# Designing an antibody against beta-microseminoprotein

A phenylalanine near the N terminus of pig beta-microseminoprotein marks this site, where both chains of the starting antibody Fv meet the target's strands and adjoining loops. All structures and binding outcomes here are computed predictions, not assay measurements.

Target sequence: QCYFIPNQSLKPNECQDLKGVSHPLNSVWKTKDCEECTCGQNAISCCNTAAIPTGYDTNKCQKILNKKTCTYTVVEKKDPGKTCDVTGWVL

Starting design: VH: QVQLVQSGAEVKKPGASVKVSCKASGYTFKRYLMHWVRQAPGQGLEWMGRIFVQIGVTKYAPRLQDRVTMTRDTSTSTVYMELSSLRSEDTAVYYCARSRHYNLAYWGQGTTVTVSS VL: DVVMTQSPLSLPVTLGQPASISCKSSQSLLLSYGINLLNWFQQRPGQSPRRLIYWNSFRASGVPDRFSGSGSGTDFTLKISRVEAEDVGVYYCMQSLQDSWTFGQGTRLEIK

Computed backbone of the complex, before any changes:
Amino acid sequence: QCYFIPNQSLKPNECQDLKGVSHPLNSVWKTKDCEECTCGQNAISCCNTAAIPTGYDTNKCQKILNKKTCTYTVVEKKDPGKTCDVTGWVL
Amino acid sequence: QVQLVQSGAEVKKPGASVKVSCKASGYTFKRYLMHWVRQAPGQGLEWMGRIFVQIGVTKYAPRLQDRVTMTRDTSTSTVYMELSSLRSEDTAVYYCARSRHYNLAYWGQGTTVTVSS
Amino acid sequence: DVVMTQSPLSLPVTLGQPASISCKSSQSLLLSYGINLLNWFQQRPGQSPRRLIYWNSFRASGVPDRFSGSGSGTDFTLKISRVEAEDVGVYYCMQSLQDSWTFGQGTRLEIK
């Protein structure tokens, strides 16, 4: 799933994101929230890179995000070394 | 440097199946979608479907959904496309292509599949 | 499915002259901020497709500035300001708004 935000920069061949950071046209960067963004002249596109598990037993299991790998695993609350079955994912 | 390297050409008889591989390198394999697009001789491009590599979830073109299966092996950074019940109309070059941001920036070299009796 | 219709299907052009390729979609491809999910690809003889233009008007890295995309909604145009010998090939538009993604029929550009 991707979303667009307006380019804040008035300069050609660059984007400025909502935090004021400049990025070259056609460049690709990652955010700390597991998103990948790219600069088109009029807009920045950002896409989530970590699929979110939706089909699991929320009473016995919990989702854990690893921000280094940008992945969720679903594990037992009582024994996080054991994985749970997941029947649905959204990106 | 992103690279998508596909398996070699295949010759098959009608009714058989074919499985084409696409090995990815130069990027974090699990974070992207991989698409398959085919091109019959002298014809245009046809989108076949996509797989989200991280979790293996797929979407297939409706006219192929009963015959196509896409899988991945994250340990080898490889995506597979299998097409069953082959017909002569399935003769084509099959491409893998990586997407993000609603476009296909990187393409494999293509794999020729010939279906003949 | 969203139907993409290209014209012309065959386009002979004299070297150094401009070329223009039309692509029409059966549904609007327009999103927020003036973004259209319409992409252009070039396929040179014997090669894989290569991305030229994404989101209608944005040139991919390494694509010469003689290539440009214009239009909005349902009507789009790829322009080559001065055709060079290396531009021979087939050009495809593709919509990426809705699954299944769909391509136009292709426009074969040849030097006459």

Antibody residues carry H: (heavy chain) or L: (light chain), and target residues have no prefix. Numbering is sequential along each chain. Each mutant is built on and compared with the current lead, initially the starting design.

## CDR-H2 and the target's strands

In CDR-H2, H:Phe52 rests against Ala51 and Leu91. What does H:Phe52Asn do?

Result: Predicted affinity decreases sharply, and no reliable binding pose emerges. A small polar amide probably cannot cover this nonpolar patch.

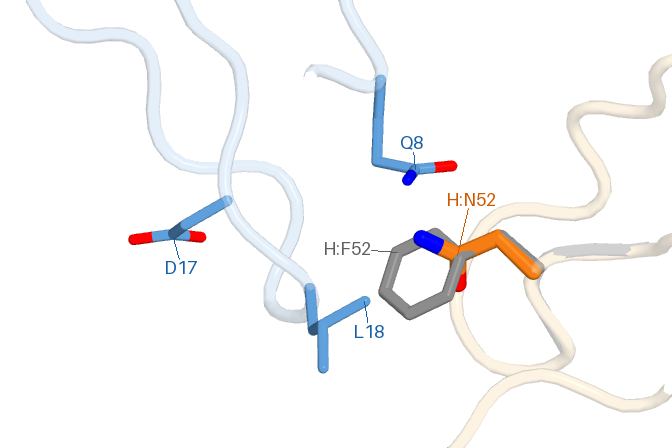
H:Phe52Asn with Gln8, Asp17 and Leu18, the old binder overlaid on the new pose (old side chain gray, new orange, target blue). The close-ups each come from a single predicted structure, whose polar contacts are dashed; some don't hold up in repeat predictions, and the text doesn't count them.

H:His101 in CDR-H3 hydrogen-bonds to Glu36 and Ser45 and touches Cys37, Thr38 and Cys47. How does H:His101Ile fare?

Result: The change is computed to be strongly unfavorable, leaving the pose uncertain. Isoleucine's side chain cannot form hydrogen bonds, a likely cause.

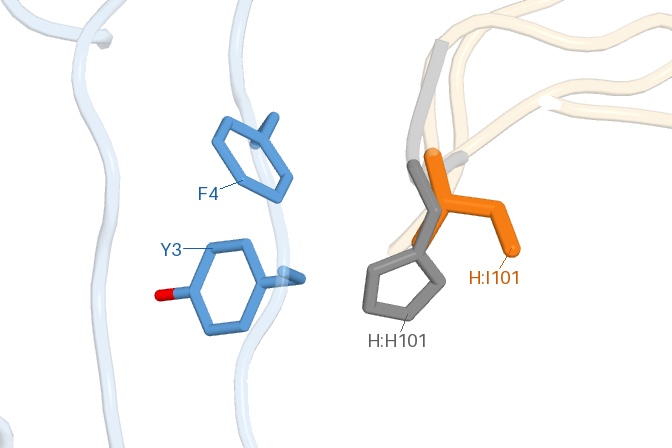
H:His101Ile, overlaid on the new pose, with Tyr3 and Phe4.

L:Leu37 in CDR-L1 only grazes Phe4, the landmark phenylalanine. What follows from L:Leu37Phe?

Result: Predicted affinity is far lower, with no dependable pose. The ring may crowd neighboring antibody side chains.

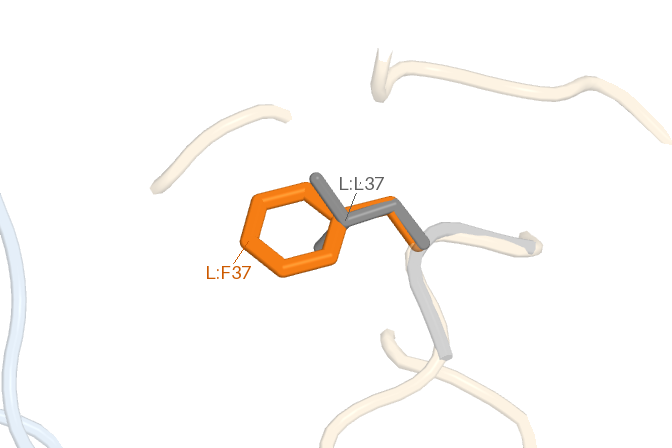
L:Leu37Phe, with no target residue close enough to draw.

## Around Thr49, Glu36 and Phe4

H:Arg31 in CDR-H1 touches Thr49 and Cys70, close to the like charge of target Lys30. What happens with H:Arg31Tyr?

Result: Predicted affinity is about the same, and the current lead stays. Tyrosine keeps the packing and hydrogen-bonds to Lys30, but H:Arg100 loses its salt bridge to Glu36. These effects may cancel.

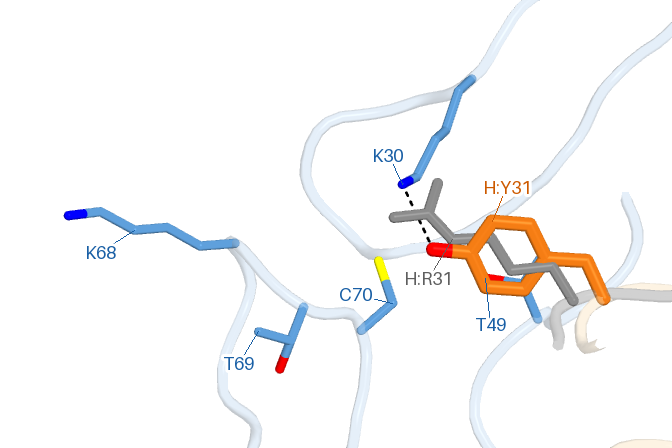
H:Arg31Tyr with Lys30, Thr49 and Cys70.

Besides forming that salt bridge, H:Arg100 in CDR-H3 lies against Glu36 and Cys47. How does H:Arg100Phe compare?

Result: Predicted affinity decreases. The ring contacts Glu36, Cys47 and Thr49, while H:Tyr102 loses its hydrogen bond to the Cys2 backbone. Packing apparently does not replace arginine's polar interactions.

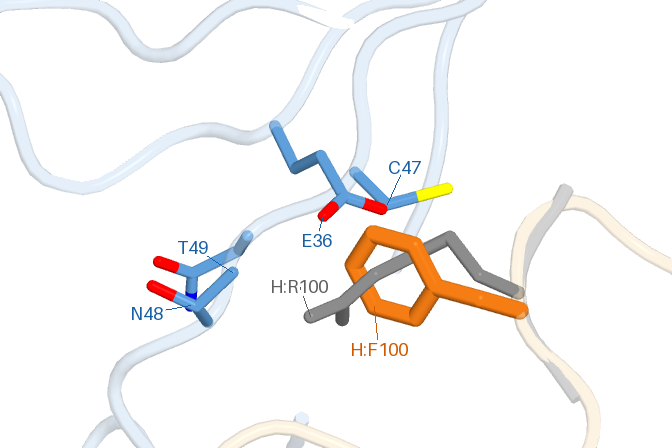
H:Arg100Phe with Glu36, Cys47 and Thr49.

H:Arg31 meets Thr49 and Cys70, H:His101 bonds to Glu36 and Ser45, and L:Leu37 brushes Phe4. What comes of H:Arg31Leu + H:His101Leu + L:Leu37Ile?

Result: The combination is computed to be very unfavorable and cannot be placed reliably. Losing the histidine is a plausible cause, though this mutant does not isolate it.

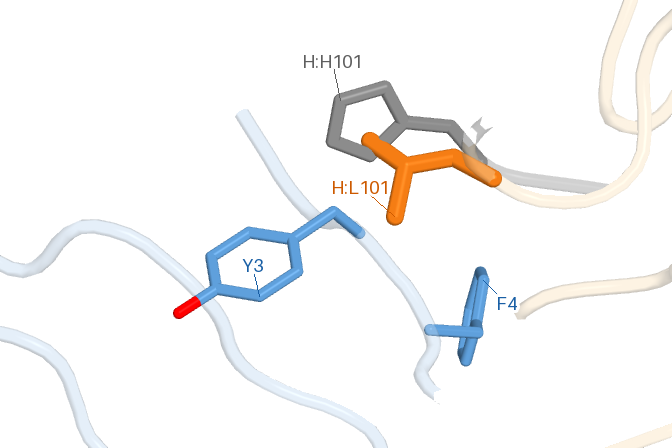
H:His101Leu, overlaid on the new pose, with Tyr3 and Phe4.

L:Trp55 in CDR-L2 spans Phe4, Thr38 and Ser45. What does L:Trp55His do?

Result: Predicted affinity decreases steeply, and the pose is unresolved. The smaller, more polar ring probably cannot bridge these strand residues.

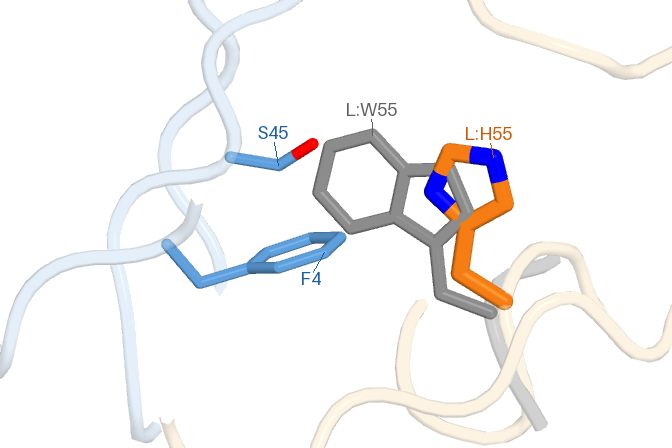
L:Trp55His, overlaid on the new pose, with Phe4 and Ser45.

H:Arg31 sits near Lys30, H:Tyr102 contacts Cys2 and Phe4, and L:Tyr33 in CDR-L1 covers Phe4 and Pro6. How does H:Arg31Asp + H:Tyr102Arg + L:Tyr33Lys fare?

Result: Predicted affinity is much lower, without a trustworthy pose. Placing charges around nonpolar Phe4 may outweigh any attraction between aspartate and Lys30.

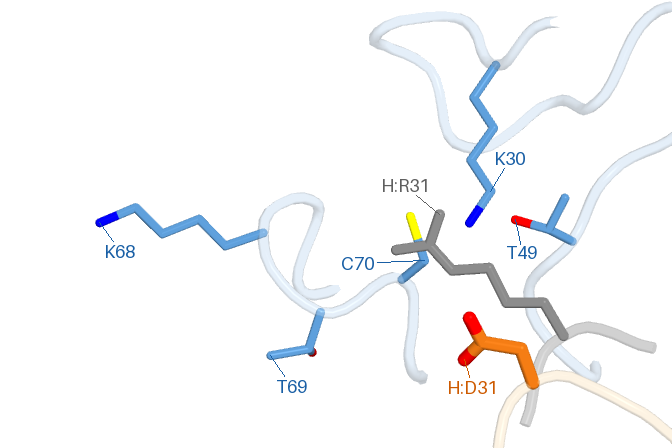
H:Arg31Asp with Lys30, Thr49 and Lys68.

## CDR-H1 and the other contact loops

The antibody's own H:Lys30, in CDR-H1, makes no lasting target contact. What is the effect of H:Lys30Thr?

Result: Predicted affinity increases, and this mutant becomes the current lead. Threonine makes no lasting contact either, although L:Leu37 now settles against Phe4. The contacts do not clearly explain the gain.

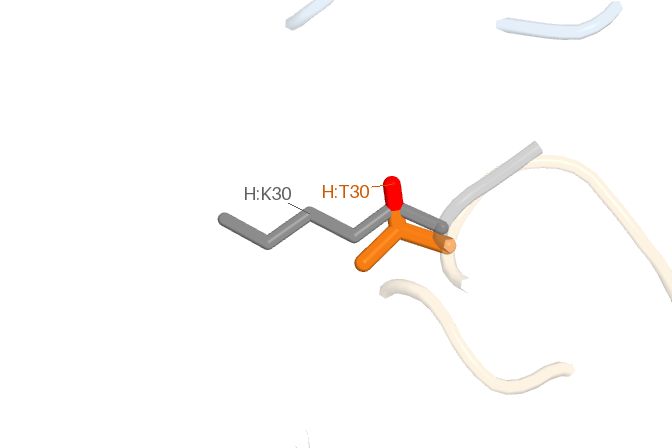
H:Lys30Thr, with no target residue close enough to draw.

H:Arg100 pairs with Glu36, L:Tyr33 touches Phe4 and Pro6, and L:Ile35 touches Phe4 and Ala43. What about H:Arg100Tyr + L:Tyr33Met + L:Ile35Phe?

Result: Together the changes are computed to be strongly unfavorable, and the pose is in doubt. The lost charge or the reshaped surface around Phe4 could be responsible.

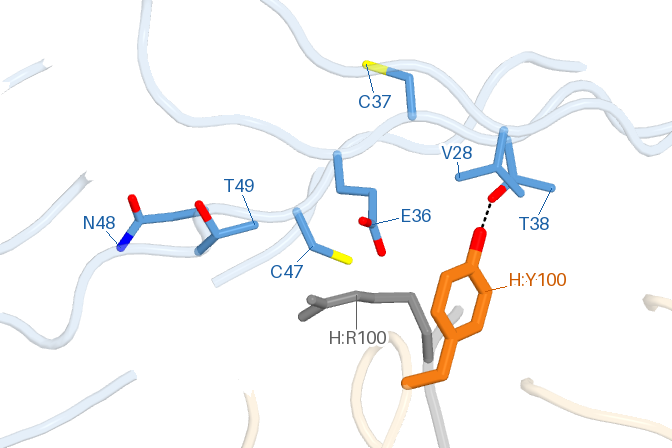
H:Arg100Tyr with Glu36, Cys47 and Asn48.

H:Arg31 still lies against Thr49 and Cys70, near Lys30. How does H:Arg31Asn compare?

Result: Predicted affinity is slightly lower. Asparagine keeps the Thr49 contact but no longer reaches Cys70, so lost packing may offset the relief from charge repulsion.

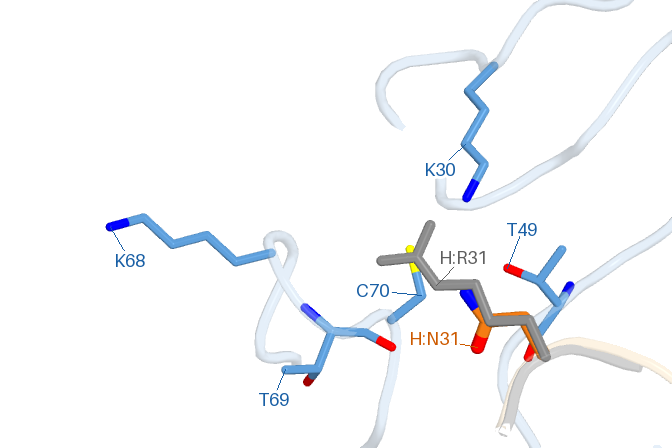
H:Arg31Asn with Lys30, Thr49 and Cys70.

Next door, H:Tyr32 leans on Glu36 and hydrogen-bonds to it. What does H:Tyr32His do?

Result: Predicted affinity decreases. Histidine scarcely touches Glu36, suggesting that tyrosine's length is needed to deliver the hydrogen bond.

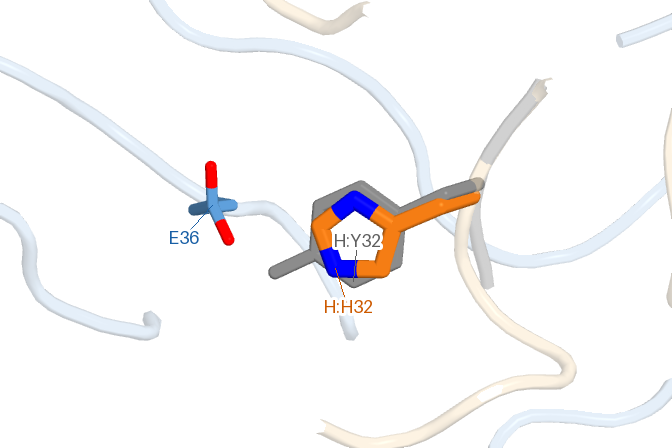
H:Tyr32His with Glu36.

H:Ile55 in CDR-H2 contacts Ala51 and Trp89, H:Tyr102 bonds to the Cys2 backbone, and both H:Tyr102 and L:Leu31 touch Phe4. What follows from H:Ile55Lys + H:Tyr102Phe + L:Leu31Asn?

Result: Predicted affinity is far lower, and no convincing pose is found. Polar side chains at nonpolar contacts may be the cause, but their effect cannot be separated from that of the missing hydroxyl.

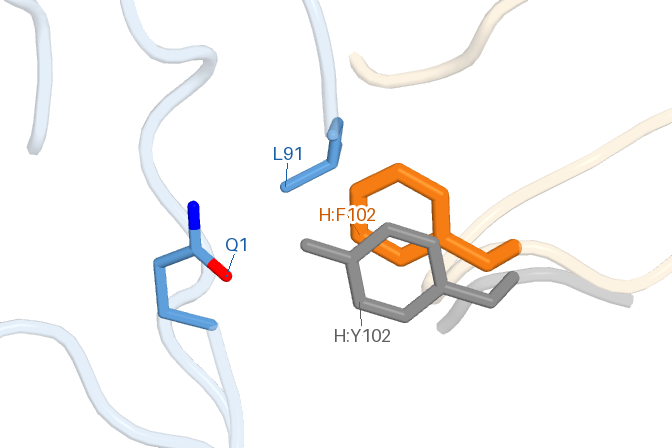
H:Tyr102Phe, overlaid on the new pose, with Gln1 and Leu91.

## The Gly40 loop, its strands and the C-terminal tail

H:Arg31 touches Thr49 and Cys70, H:Val57 in CDR-H2 has no consistent target contact, and L:Phe58 in CDR-L2 covers Gly40, Gln41 and Asn42. How does H:Arg31Ser + H:Val57Phe + L:Phe58Met fare?

Result: The combination is computed to be favorable and becomes the current lead. Serine keeps Thr49 without placing a charge near Lys30, phenylalanine brushes Trp89, and methionine contacts Leu25, Gly40 and Gln41. Any of these could contribute.

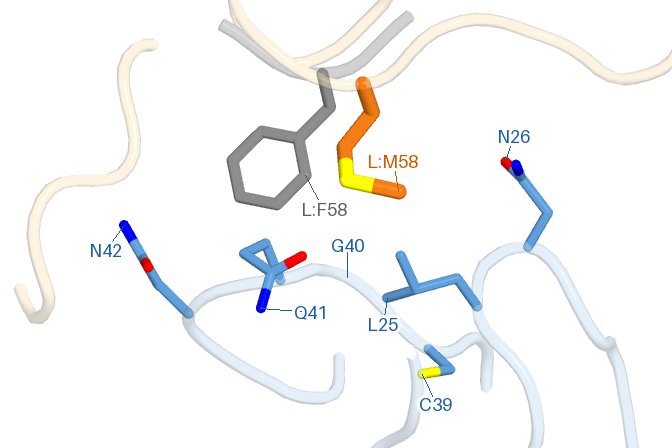
L:Phe58Met with Leu25, Gly40, Gln41 and Asn42.

H:Phe52 still rests on Ala51 and Leu91. What happens with H:Phe52Leu?

Result: Predicted affinity increases slightly, so the change is carried forward. Leucine meets Trp89, Val90 and Leu91, while H:Leu33 gains Leu91 and H:Phe57 gains Thr87 and Gly88. A smaller side chain that remains hydrophobic may let the tail sit closer.

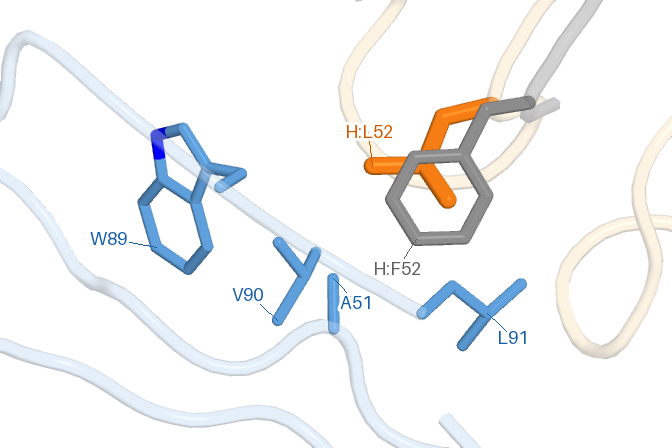
H:Phe52Leu with Ala51, Trp89, Val90 and Leu91.

H:Phe57 now lies along Thr87, Gly88 and Trp89. What is the effect of H:Phe57His?

Result: Predicted affinity is lower. Histidine retains only Trp89, and H:Leu52 loses contact with that residue. The larger, nonpolar ring seems to cover the tail better.

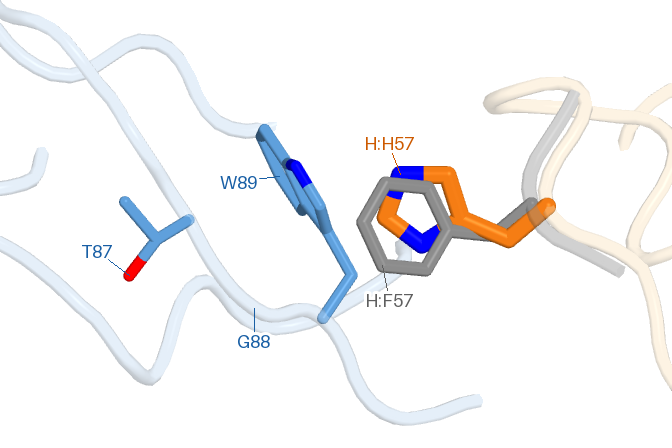
H:Phe57His with Thr87, Gly88 and Trp89.

H:His101 still bonds to Glu36 and Ser45, amid Cys37, Thr38 and Cys47. What does H:His101Leu do alone?

Result: Predicted affinity decreases greatly, with no secure pose. As with isoleucine, hydrophobic bulk appears unable to substitute for a hydrogen-bonding ring.

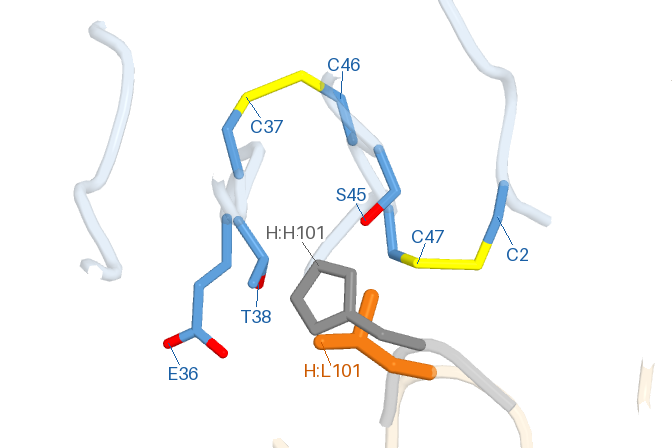
H:His101Leu with Glu36, Thr38, Ser45 and Cys47.

H:Leu52 nestles against Trp89, Val90 and Leu91. How does H:Leu52Asn compare?

Result: The change is computed to be highly unfavorable, and the pose becomes unreliable. Asparagine and leucine are similar in size, which points to polarity as the problem.

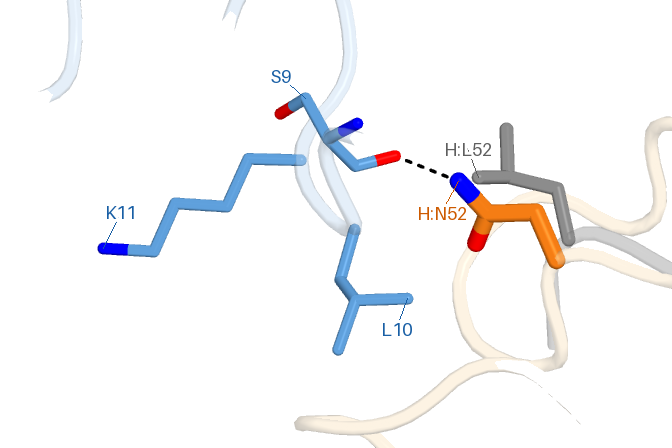
H:Leu52Asn, overlaid on the new pose, with Ser9, Leu10 and Lys11.

## The whole interface

The best design of the series carries H:Lys30Thr + H:Arg31Ser + H:Phe52Leu + H:Val57Phe + L:Phe58Met. Its predicted affinity is far higher than the starting design's, and its interface is modelled with confidence.

Final design: VH: QVQLVQSGAEVKKPGASVKVSCKASGYTFTSYLMHWVRQAPGQGLEWMGRILVQIGFTKYAPRLQDRVTMTRDTSTSTVYMELSSLRSEDTAVYYCARSRHYNLAYWGQGTTVTVSS VL: DVVMTQSPLSLPVTLGQPASISCKSSQSLLLSYGINLLNWFQQRPGQSPRRLIYWNSMRASGVPDRFSGSGSGTDFTLKISRVEAEDVGVYYCMQSLQDSWTFGQGTRLEIK

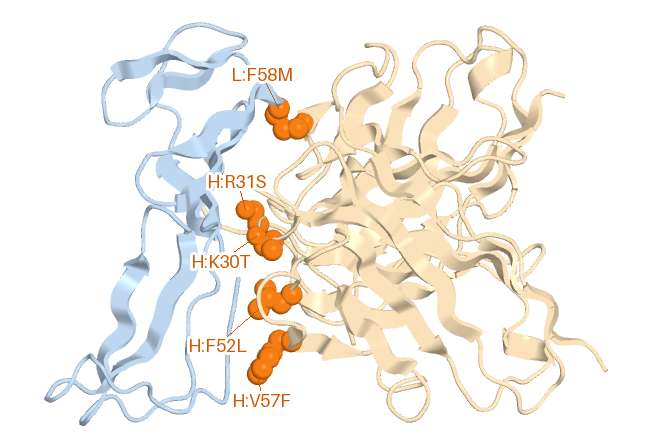
The final complex, with the target pale blue, the binder pale orange and side chains that differ from the start as orange spheres.

On the strands, the predictions favor hydrogen-bonding rings: H:His101 for Glu36 and Ser45, and H:Tyr32 for Glu36. Nearby they prefer H:Arg100 to phenylalanine, although in the final model it bonds to the backbones of Asn48 and Leu91 instead of pairing with Glu36.

Around Phe4, they favor the broad ring of L:Trp55. H:Tyr102, L:Tyr33 and L:Ile35 complete that surface, but were changed only in combinations. Along the tail, they favor hydrophobic H:Leu52 and H:Phe57. They also prefer H:Thr30 to lysine, while H:Ser31 and L:Met58 are supported only as part of a group.

The changes to avoid, by these predictions, are aliphatic replacements for H:His101, asparagine for H:Leu52, histidine for H:Tyr32, H:Phe57 or L:Trp55, and a bulky ring at L:Leu37.